A minibinder against Clostridium superoxide dismutase

The binder covers a mostly helical surface near the C-terminal end of superoxide dismutase from Clostridium, where exposed hydrophobic side chains lie among charged ones. It is a 94-residue minibinder that meets this surface with its strands, their adjoining loops and its second helix.

Target sequence: MITEKKYNFNSLAGFSNELLKAHYDIYVNYINDLNKLWKVSYTPGFRSDDTNHSLMRSLKSKEIYTLNGIKLHELYFENMTGKNTKPYGPILKEIGKQFSSYNNFISYLTEVAISMKGWVILSIDSLDGRFHLFGNDFHDTSAILASHPLMVLDVQEHSYFKDFINDKGKYVETFINNLDWKILNDRFKAYIFQNKLRTLSRSDGDFGVCPFMSMQDTFY

Starting binder sequence: GKSYLSAEPIGDAENKLVIRASNSKTGKYQEVKFDLDDPDSAKAVLKMFDKIIDFDELSKKQKEDLIELIEYLEDVDDPEVERLANKLKRKLRR

Predicted starting complex, target first:
Amino acid sequence: MITEKKYNFNSLAGFSNELLKAHYDIYVNYINDLNKLWKVSYTPGFRSDDTNHSLMRSLKSKEIYTLNGIKLHELYFENMTGKNTKPYGPILKEIGKQFSSYNNFISYLTEVAISMKGWVILSIDSLDGRFHLFGNDFHDTSAILASHPLMVLDVQEHSYFKDFINDKGKYVETFINNLDWKILNDRFKAYIFQNKLRTLSRSDGDFGVCPFMSMQDTFY
Amino acid sequence: GKSYLSAEPIGDAENKLVIRASNSKTGKYQEVKFDLDDPDSAKAVLKMFDKIIDFDELSKKQKEDLIELIEYLEDVDDPEVERLANKLKRKLRR
Repeated sequence: MITEKKYNFNSLAGFSNELLKAHYDIYVNYINDLNKLWKVSYTPGFRSDDTNHSLMRSLKSKEIYTLNGIKLHELYFENMTGKNTKPYGPILKEIGKQFSSYNNFISYLTEVAISMKGWVILSIDSLDGRFHLFGNDFHDTSAILASHPLMVLDVQEHSYFKDFINDKGKYVETFINNLDWKILNDRFKAYIFQNKLRTLSRSDGDFGVCPFMSMQDTFY
Repeated sequence: GKSYLSAEPIGDAENKLVIRASNSKTGKYQEVKFDLDDPDSAKAVLKMFDKIIDFDELSKKQKEDLIELIEYLEDVDDPEVERLANKLKRKLRR
């Protein structure tokens, strides 16, 4: 059984309590739905009695959709705090390098956010080690394997309609003004530690993994 | 090389890592639960690096990568972390 996380919305400027409460309640419903799904999946001997297997397909598709919905909403609420809102730190320097400037990044983010109907995610992708700004329409198409999320923005109608109606640009501006740069830097630093230390573990001439470290890894 | 380092997340918290170090020549091994917000854990990581890593066996690239990591540890704004980090960086630069 998983439980919802709690978030403090008191520092957010430009969002109504009604919008934030309604959005949080949607997230809690995903928690409840996943717990129901996993209870069924955990039941010994569970079988679909549908010979065309449509029930199992529906269960497995809803599982990914619901789980990604939870994870995305948690990342979104975590990075939207209204605190530490002035851009700073190593993530800002890297944004400037990879997107030509902070202002160009904000323009690109805004255009992607207006264009998409699901999520906008700044990530580091393991394929090239670079920053990428991803956009998608659905929870089940939002996961990119071996990508490390840095910033998450919900652009589904439920995230903005109560306060902004069709002014998605104002919603995006309000989100950016509440974006927590400490959270973004923490996510970036955690990736850097994991990536750089893994590189050091592959010393020249010694490609083996320490047996004790391998055994300890099984406890996760 | 003869020194091994790794970092793995603790649960779903991205600001908390288990950092592990070992040296196959000396048989030394240590792990530290590192919290990005906790200066005491940063000190423990720096002390572990100094104790276990054989700096003379590191390539130029590996030394540069380790210096970059040490500089991220200094973000906790703690005078003892800064002192330990500077000591290690001097060893890595010569």

All structures and outcomes here are computational predictions, with no experimental check. Each variant makes substitutions in the template, meaning the best binder so far, beginning with the starting design.

D37G weakens the modelled interaction, so the template stays. The binder's loop residue Asp37 forms a salt bridge with target Lys182, although it also lies near the like charge of target Asp186. With glycine, the binder has no reliable placement. Losing the bridge, or loosening the loop, may cost more than relieving the repulsion gains.

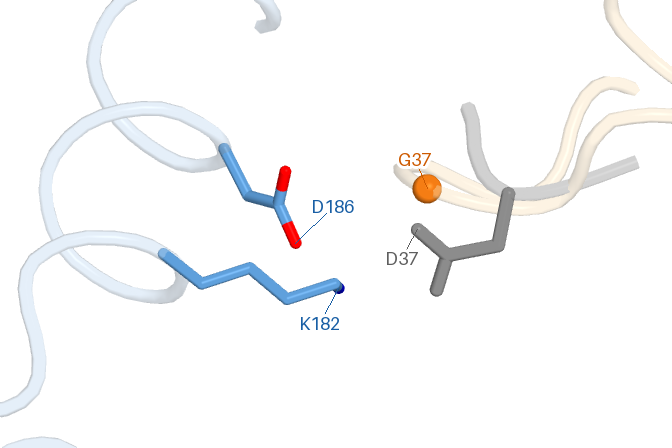
D37G beside target Lys182 and Asp186, with the old side chain gray, the new one orange and target residues blue. Only one of the repeated predictions is pictured each time, with dashes for its possible hydrogen bonds; the text goes by what most predictions agree on, which may be fewer bonds.

L17Y also gives a weaker predicted interaction and is dropped. Leu17, on the binder's second strand, rests against target Phe193 and Gln194, whereas the tyrosine variant cannot be positioned with confidence. A larger ring with a polar tip probably fits this space poorly.

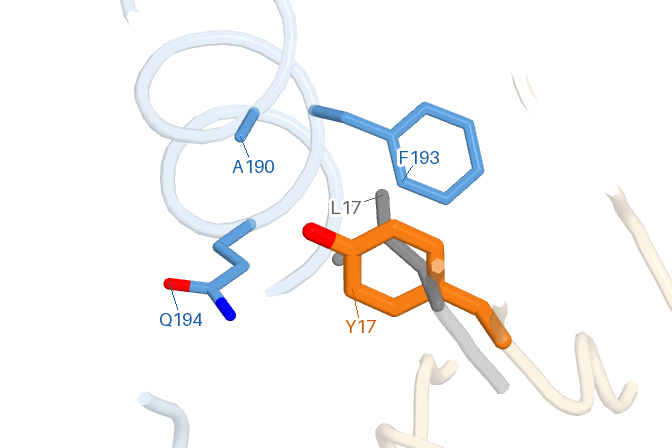
L17Y with target Ala190, Phe193 and Gln194.

With S3T, the modelled interaction gets stronger, and this variant becomes the template. On the binder's first strand, serine grazes target Leu200, while threonine grazes target Ser201. Binder Gln62 gains a hydrogen bond to the Leu200 backbone, and binder Asp75 stops packing against target Lys189 but keeps its salt bridge. Since the direct contact is so light, threonine's preference for strands may be what helps.

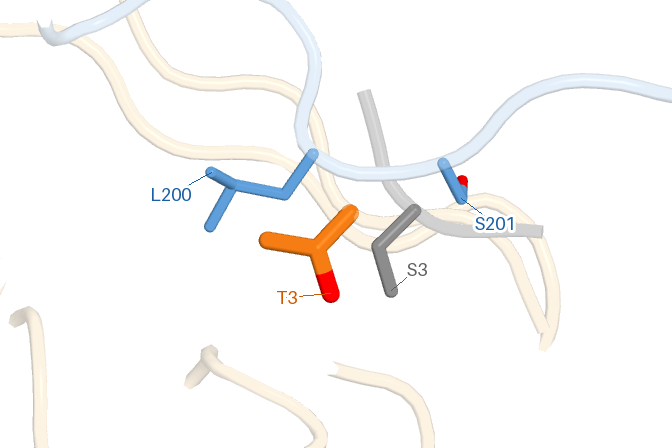
S3T near target Leu200 and Ser201.

E14M/D75Q makes the predicted interaction far weaker and is discarded. In the template, loop residue Glu14 pairs with target Arg187, and Asp75 on the second helix pairs with target Lys189. Both binder charges disappear, and no convincing complex remains. The lost salt bridges are a plausible cause, but their shares cannot be separated.

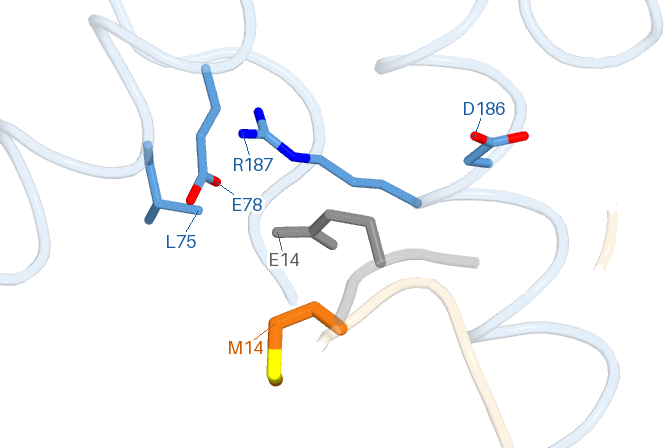
E14M, laid onto the template's pose, with target Leu75, Glu78, Asp186 and Arg187.

For T3S/Y4H, the modelled interaction is weaker, so Thr3 and Tyr4 stay on the binder's first strand. Thr3 only brushes target Ser201 and Tyr4 has no steady partner, yet the variant's placement is uncertain. The contacts explain little, although undoing the helpful threonine fits the result.

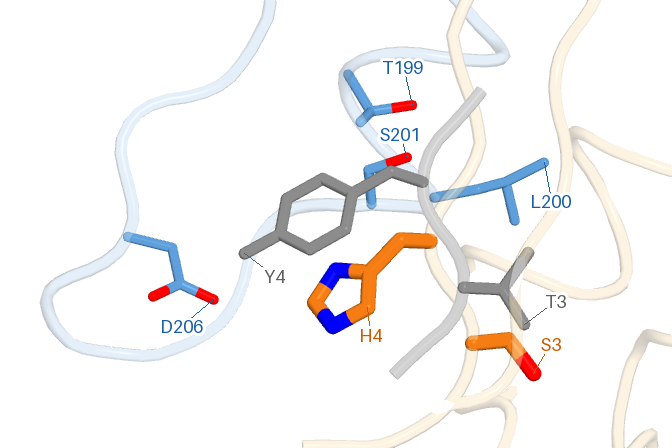
T3S/Y4H with target Thr199, Leu200, Ser201 and Asp206.

V18I/L36F strengthens the predicted interaction, and both substitutions enter the template. Binder position 18, on the second strand, makes no steady target contact either way. In the binder's loop, Leu36 lies against target Asp186 and Lys189, and phenylalanine extends that reach to Ala190 and Phe193. Binder Ile19 loses target Leu197, and binder Phe34 loses Phe193. The broader ring is an appealing explanation, but neither substitution is tested alone.

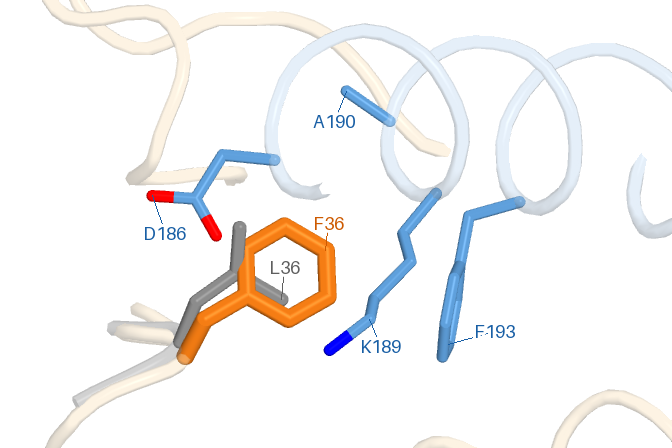
L36F against target Asp186, Lys189, Ala190 and Phe193.

F49I/L66I leaves the modelled interaction weaker and is not kept. On the binder's first helix, Phe49 lightly touches target Leu197, a contact isoleucine lacks. On its second helix, either residue at position 66 packs against target Leu200. Binder Glu14 also loses its salt bridge to target Arg187, so the two beta-branched residues may be shifting how the helices sit.

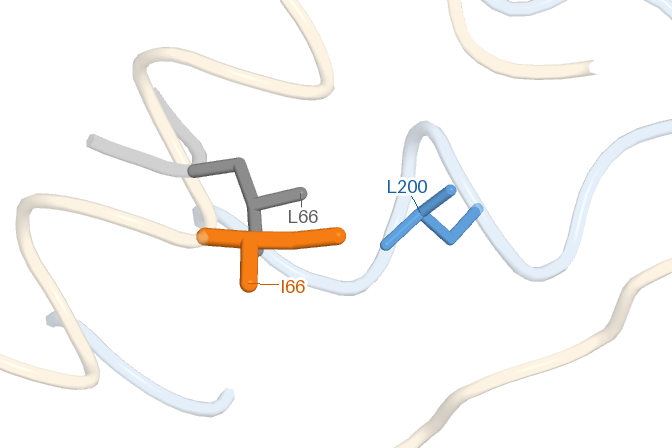
L66I beside target Leu200.

I19A leaves the predicted interaction about the same, and the template is unchanged. Ile19, on the binder's second strand, packs against target Phe193, while alanine makes no steady contact. Binder Phe34 picks up Phe193 as binder Ala7 loses it, suggesting that neighbours can rearrange to compensate.

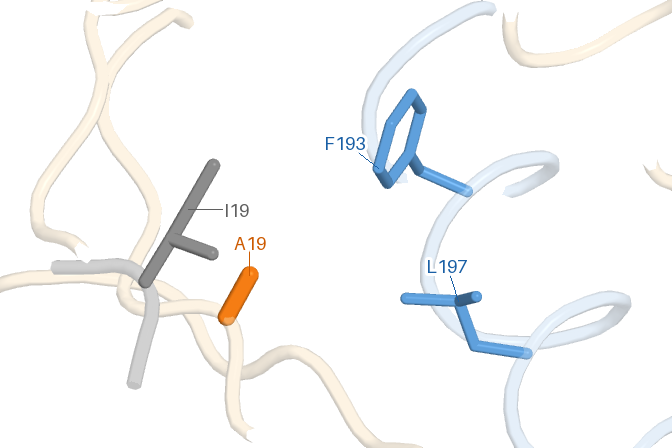
I19A with target Phe193 and Leu197.

With I19V/D65E, the modelled interaction again hardly changes, and neither substitution is adopted. Binder Val19 gives up target Phe193 and just reaches Leu197. On the binder's second helix, Glu65 keeps the salt bridge to target Lys196 but not aspartate's packing. Binder Phe34 replaces Phe36 against Phe193, binder Leu69 loses target Ile192, and binder Lys61 is no longer near the like charge of Lys196. These gains and losses may cancel.

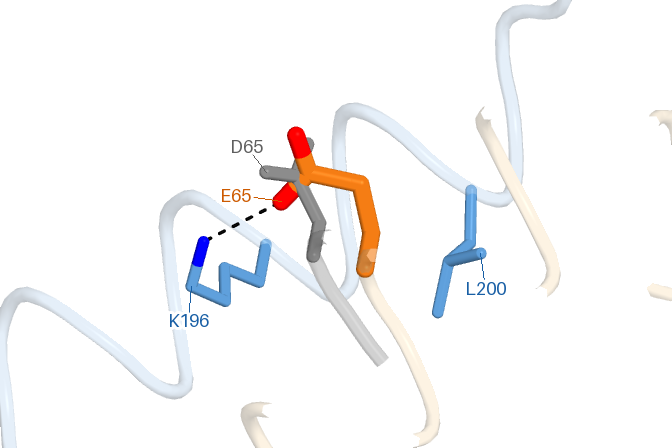
D65E with target Lys196 and Leu200.

F36Q weakens the predicted interaction, so phenylalanine stays in the binder's loop. Glutamine still lies against target Asp186 and Lys189, and adds a hydrogen bond to the Asp186 backbone, but it misses Ala190 and Phe193. Binder Phe34 takes up Phe193, while binder Glu14 loses its bridge to target Arg187. The hydrogen bond apparently cannot replace the ring's hydrophobic coverage.

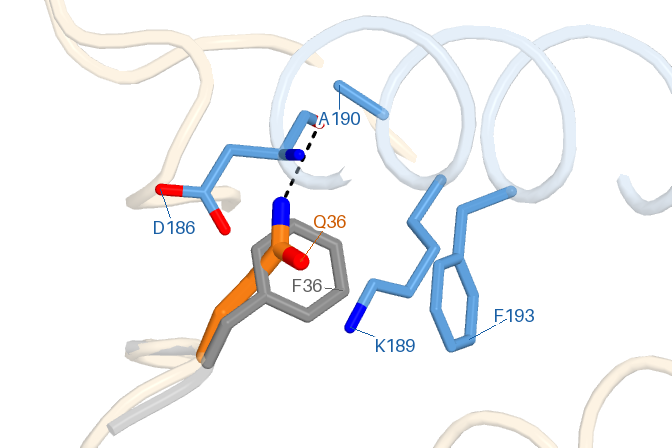
F36Q among target Asp186, Lys189, Ala190 and Phe193.

E14P/F34L produces a stronger modelled interaction and becomes the template. Binder Pro14 gives up the salt bridge to target Arg187 but packs against both that residue and target Leu75. On the binder's third strand, Leu34 meets target Phe193, where Phe34 has no steady contact, and binder Ile19 switches from Phe193 to target Leu197. A stiffer loop, a better fit around Phe193, or both could be responsible.

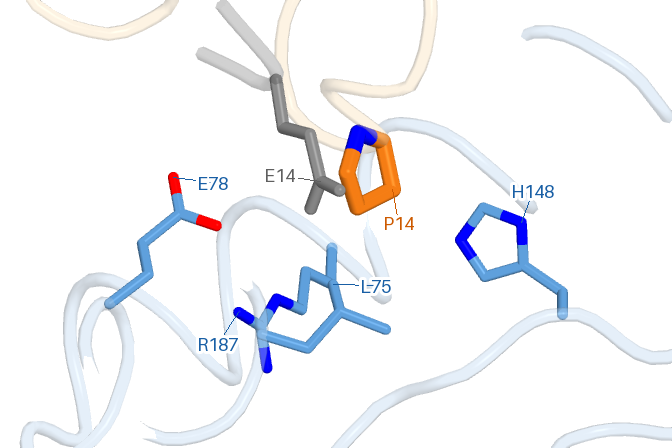
E14P with target Leu75, Glu78, His148 and Arg187.

Y4F/P14I makes no appreciable difference to the predicted interaction, and the template stands. Either ring at binder position 4 rests against target Ser201, so the hydroxyl seems dispensable. Binder Ile14 keeps proline's contacts with target Leu75 and Arg187 and adds Pro149, without evident benefit.

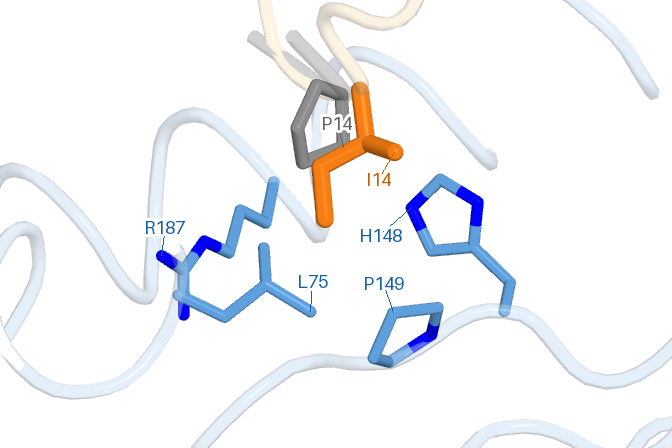
P14I with target Leu75, His148, Pro149 and Arg187.

After A7W/R20N, the modelled interaction is much weaker, and the pair is set aside. Ala7, on the binder's first strand, sits against target Phe193 and Gln194, whereas tryptophan meets Gln194 and Leu197. Binder Pro9 loses Gln194 and binder Leu17 loses target Ala190, though binder Asp65 gains a hydrogen bond to target Thr199. Position 20, on the binder's second strand, has no steady contact in either form. The indole may wedge the sheet away, but an effect of Asn20 cannot be excluded.

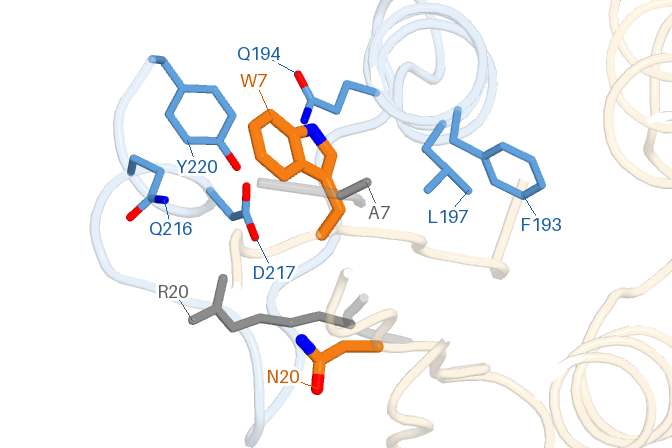
A7W/R20N with target Phe193, Gln194, Leu197, Gln216, Asp217 and Tyr220.

L5I/L46I strengthens the predicted interaction and is carried forward. On the binder's first strand, Ile5 preserves leucine's packing against target Leu197 and Leu200 and its backbone hydrogen bond to Ser201. Position 46, on the binder's first helix, has no steady target contact before or after. Binder Ile19 regains target Phe193, and binder Gln62 gains a hydrogen bond to the backbone of target Thr199, so the benefit may be indirect.

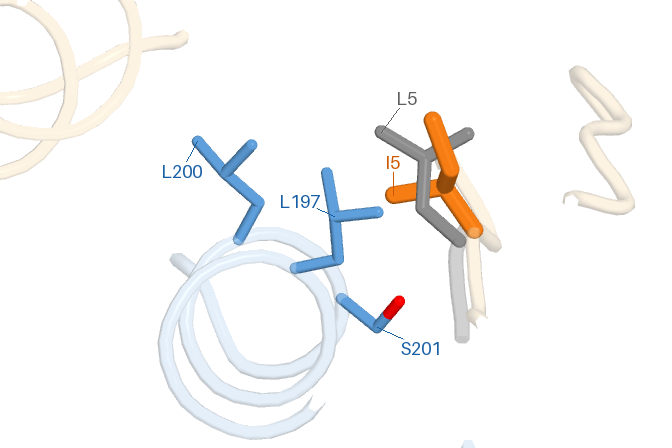
L5I against target Leu197, Leu200 and Ser201.

Y4F/F36E weakens the modelled interaction greatly and is dropped. In the template, Tyr4 skims target Ser201 and Phe36 covers target Asp186, Lys189, Ala190 and Phe193. The variant finds no dependable position. Because Y4F is tolerated in an earlier pair, suspicion falls on the glutamate, which would remove hydrophobic packing and put a negative charge beside Asp186.

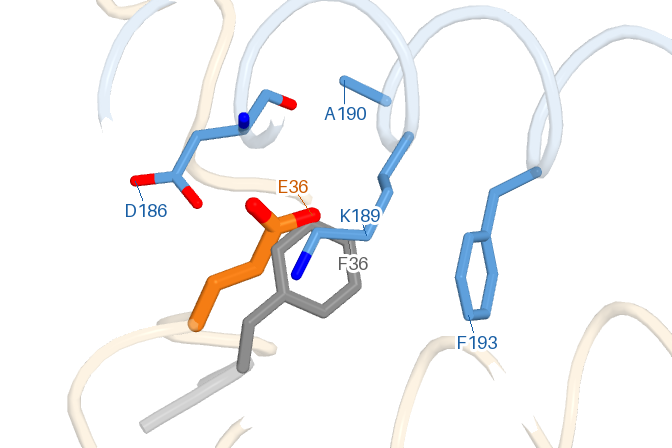
F36E with target Asp186, Lys189, Ala190 and Phe193.

With L34D/Y72W, the predicted interaction becomes far weaker, and the template is retained. Binder Asp34 scarcely reaches target Phe193, against which leucine packs. On the binder's second helix, Trp72 keeps tyrosine's contacts with target Pro90, Lys189, Ile192 and Phe193 and adds Phe188. Binder Leu66 replaces Ile5 against target Leu200, and binder Pro14 loses target Asp186. A charge in the hydrophobic cluster is the likelier culprit, although the tryptophan may contribute.

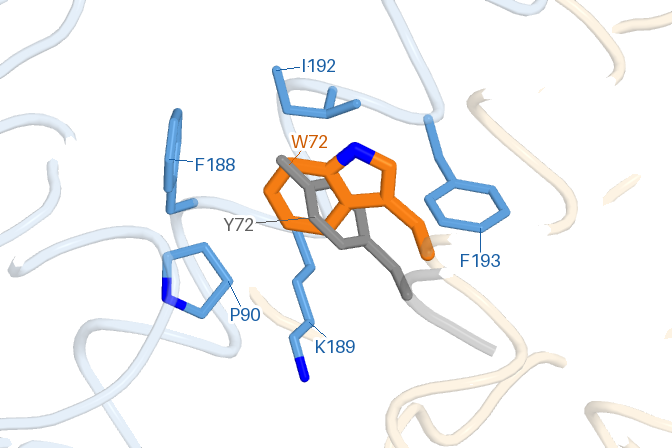
Y72W with target Pro90, Phe188, Lys189, Ile192 and Phe193.

The best design is the template that results from L5I/L46I. It carries S3T/L5I/E14P/V18I/F34L/L36F/L46I, and its modelled interaction is far stronger than that of the starting design, with a confidently predicted interface.

Final binder sequence: GKTYISAEPIGDAPNKLIIRASNSKTGKYQEVKLDFDDPDSAKAVIKMFDKIIDFDELSKKQKEDLIELIEYLEDVDDPEVERLANKLKRKLRR

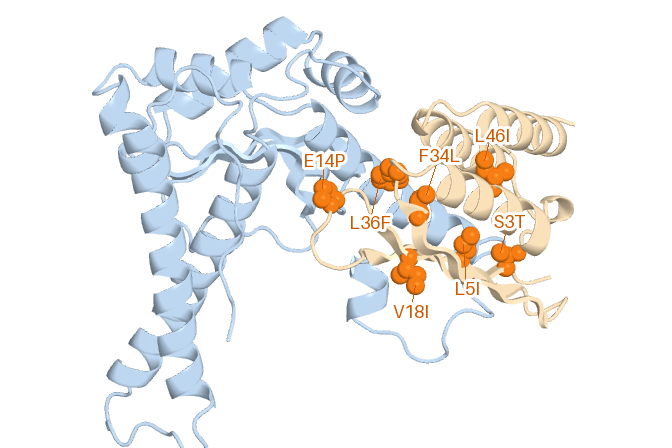
The whole final complex, with the target pale blue, the binder pale orange and side chains that differ from the start as orange spheres.

The predictions favor a close hydrophobic fit around target Phe193, Leu197 and Leu200, supplied by binder Ile5, Ala7, Leu17, Leu34, Phe36, Leu69, Tyr72 and Leu73. Single substitutions in the binder support leucine over tyrosine at position 17, phenylalanine over glutamine at 36, and threonine over serine at 3. Paired substitutions suggest, less firmly, a small side chain at 7 and an aliphatic one at 34. Position 19 tolerates trimming.

Around this patch, the predictions favor acidic binder residues facing the target's lysines: Asp37 with Lys182 and, judging mainly from contacts, Asp12 with Lys5, Asp65 and Glu68 with Lys196, and Asp75 with Lys189. Binder position 14 can do without a charge, accepting proline or isoleucine. The changes to avoid in the binder appear to be glycine at 37, bulky rings at 7 or 17, and polar or acidic side chains at 34 or 36, where they would face target Phe193.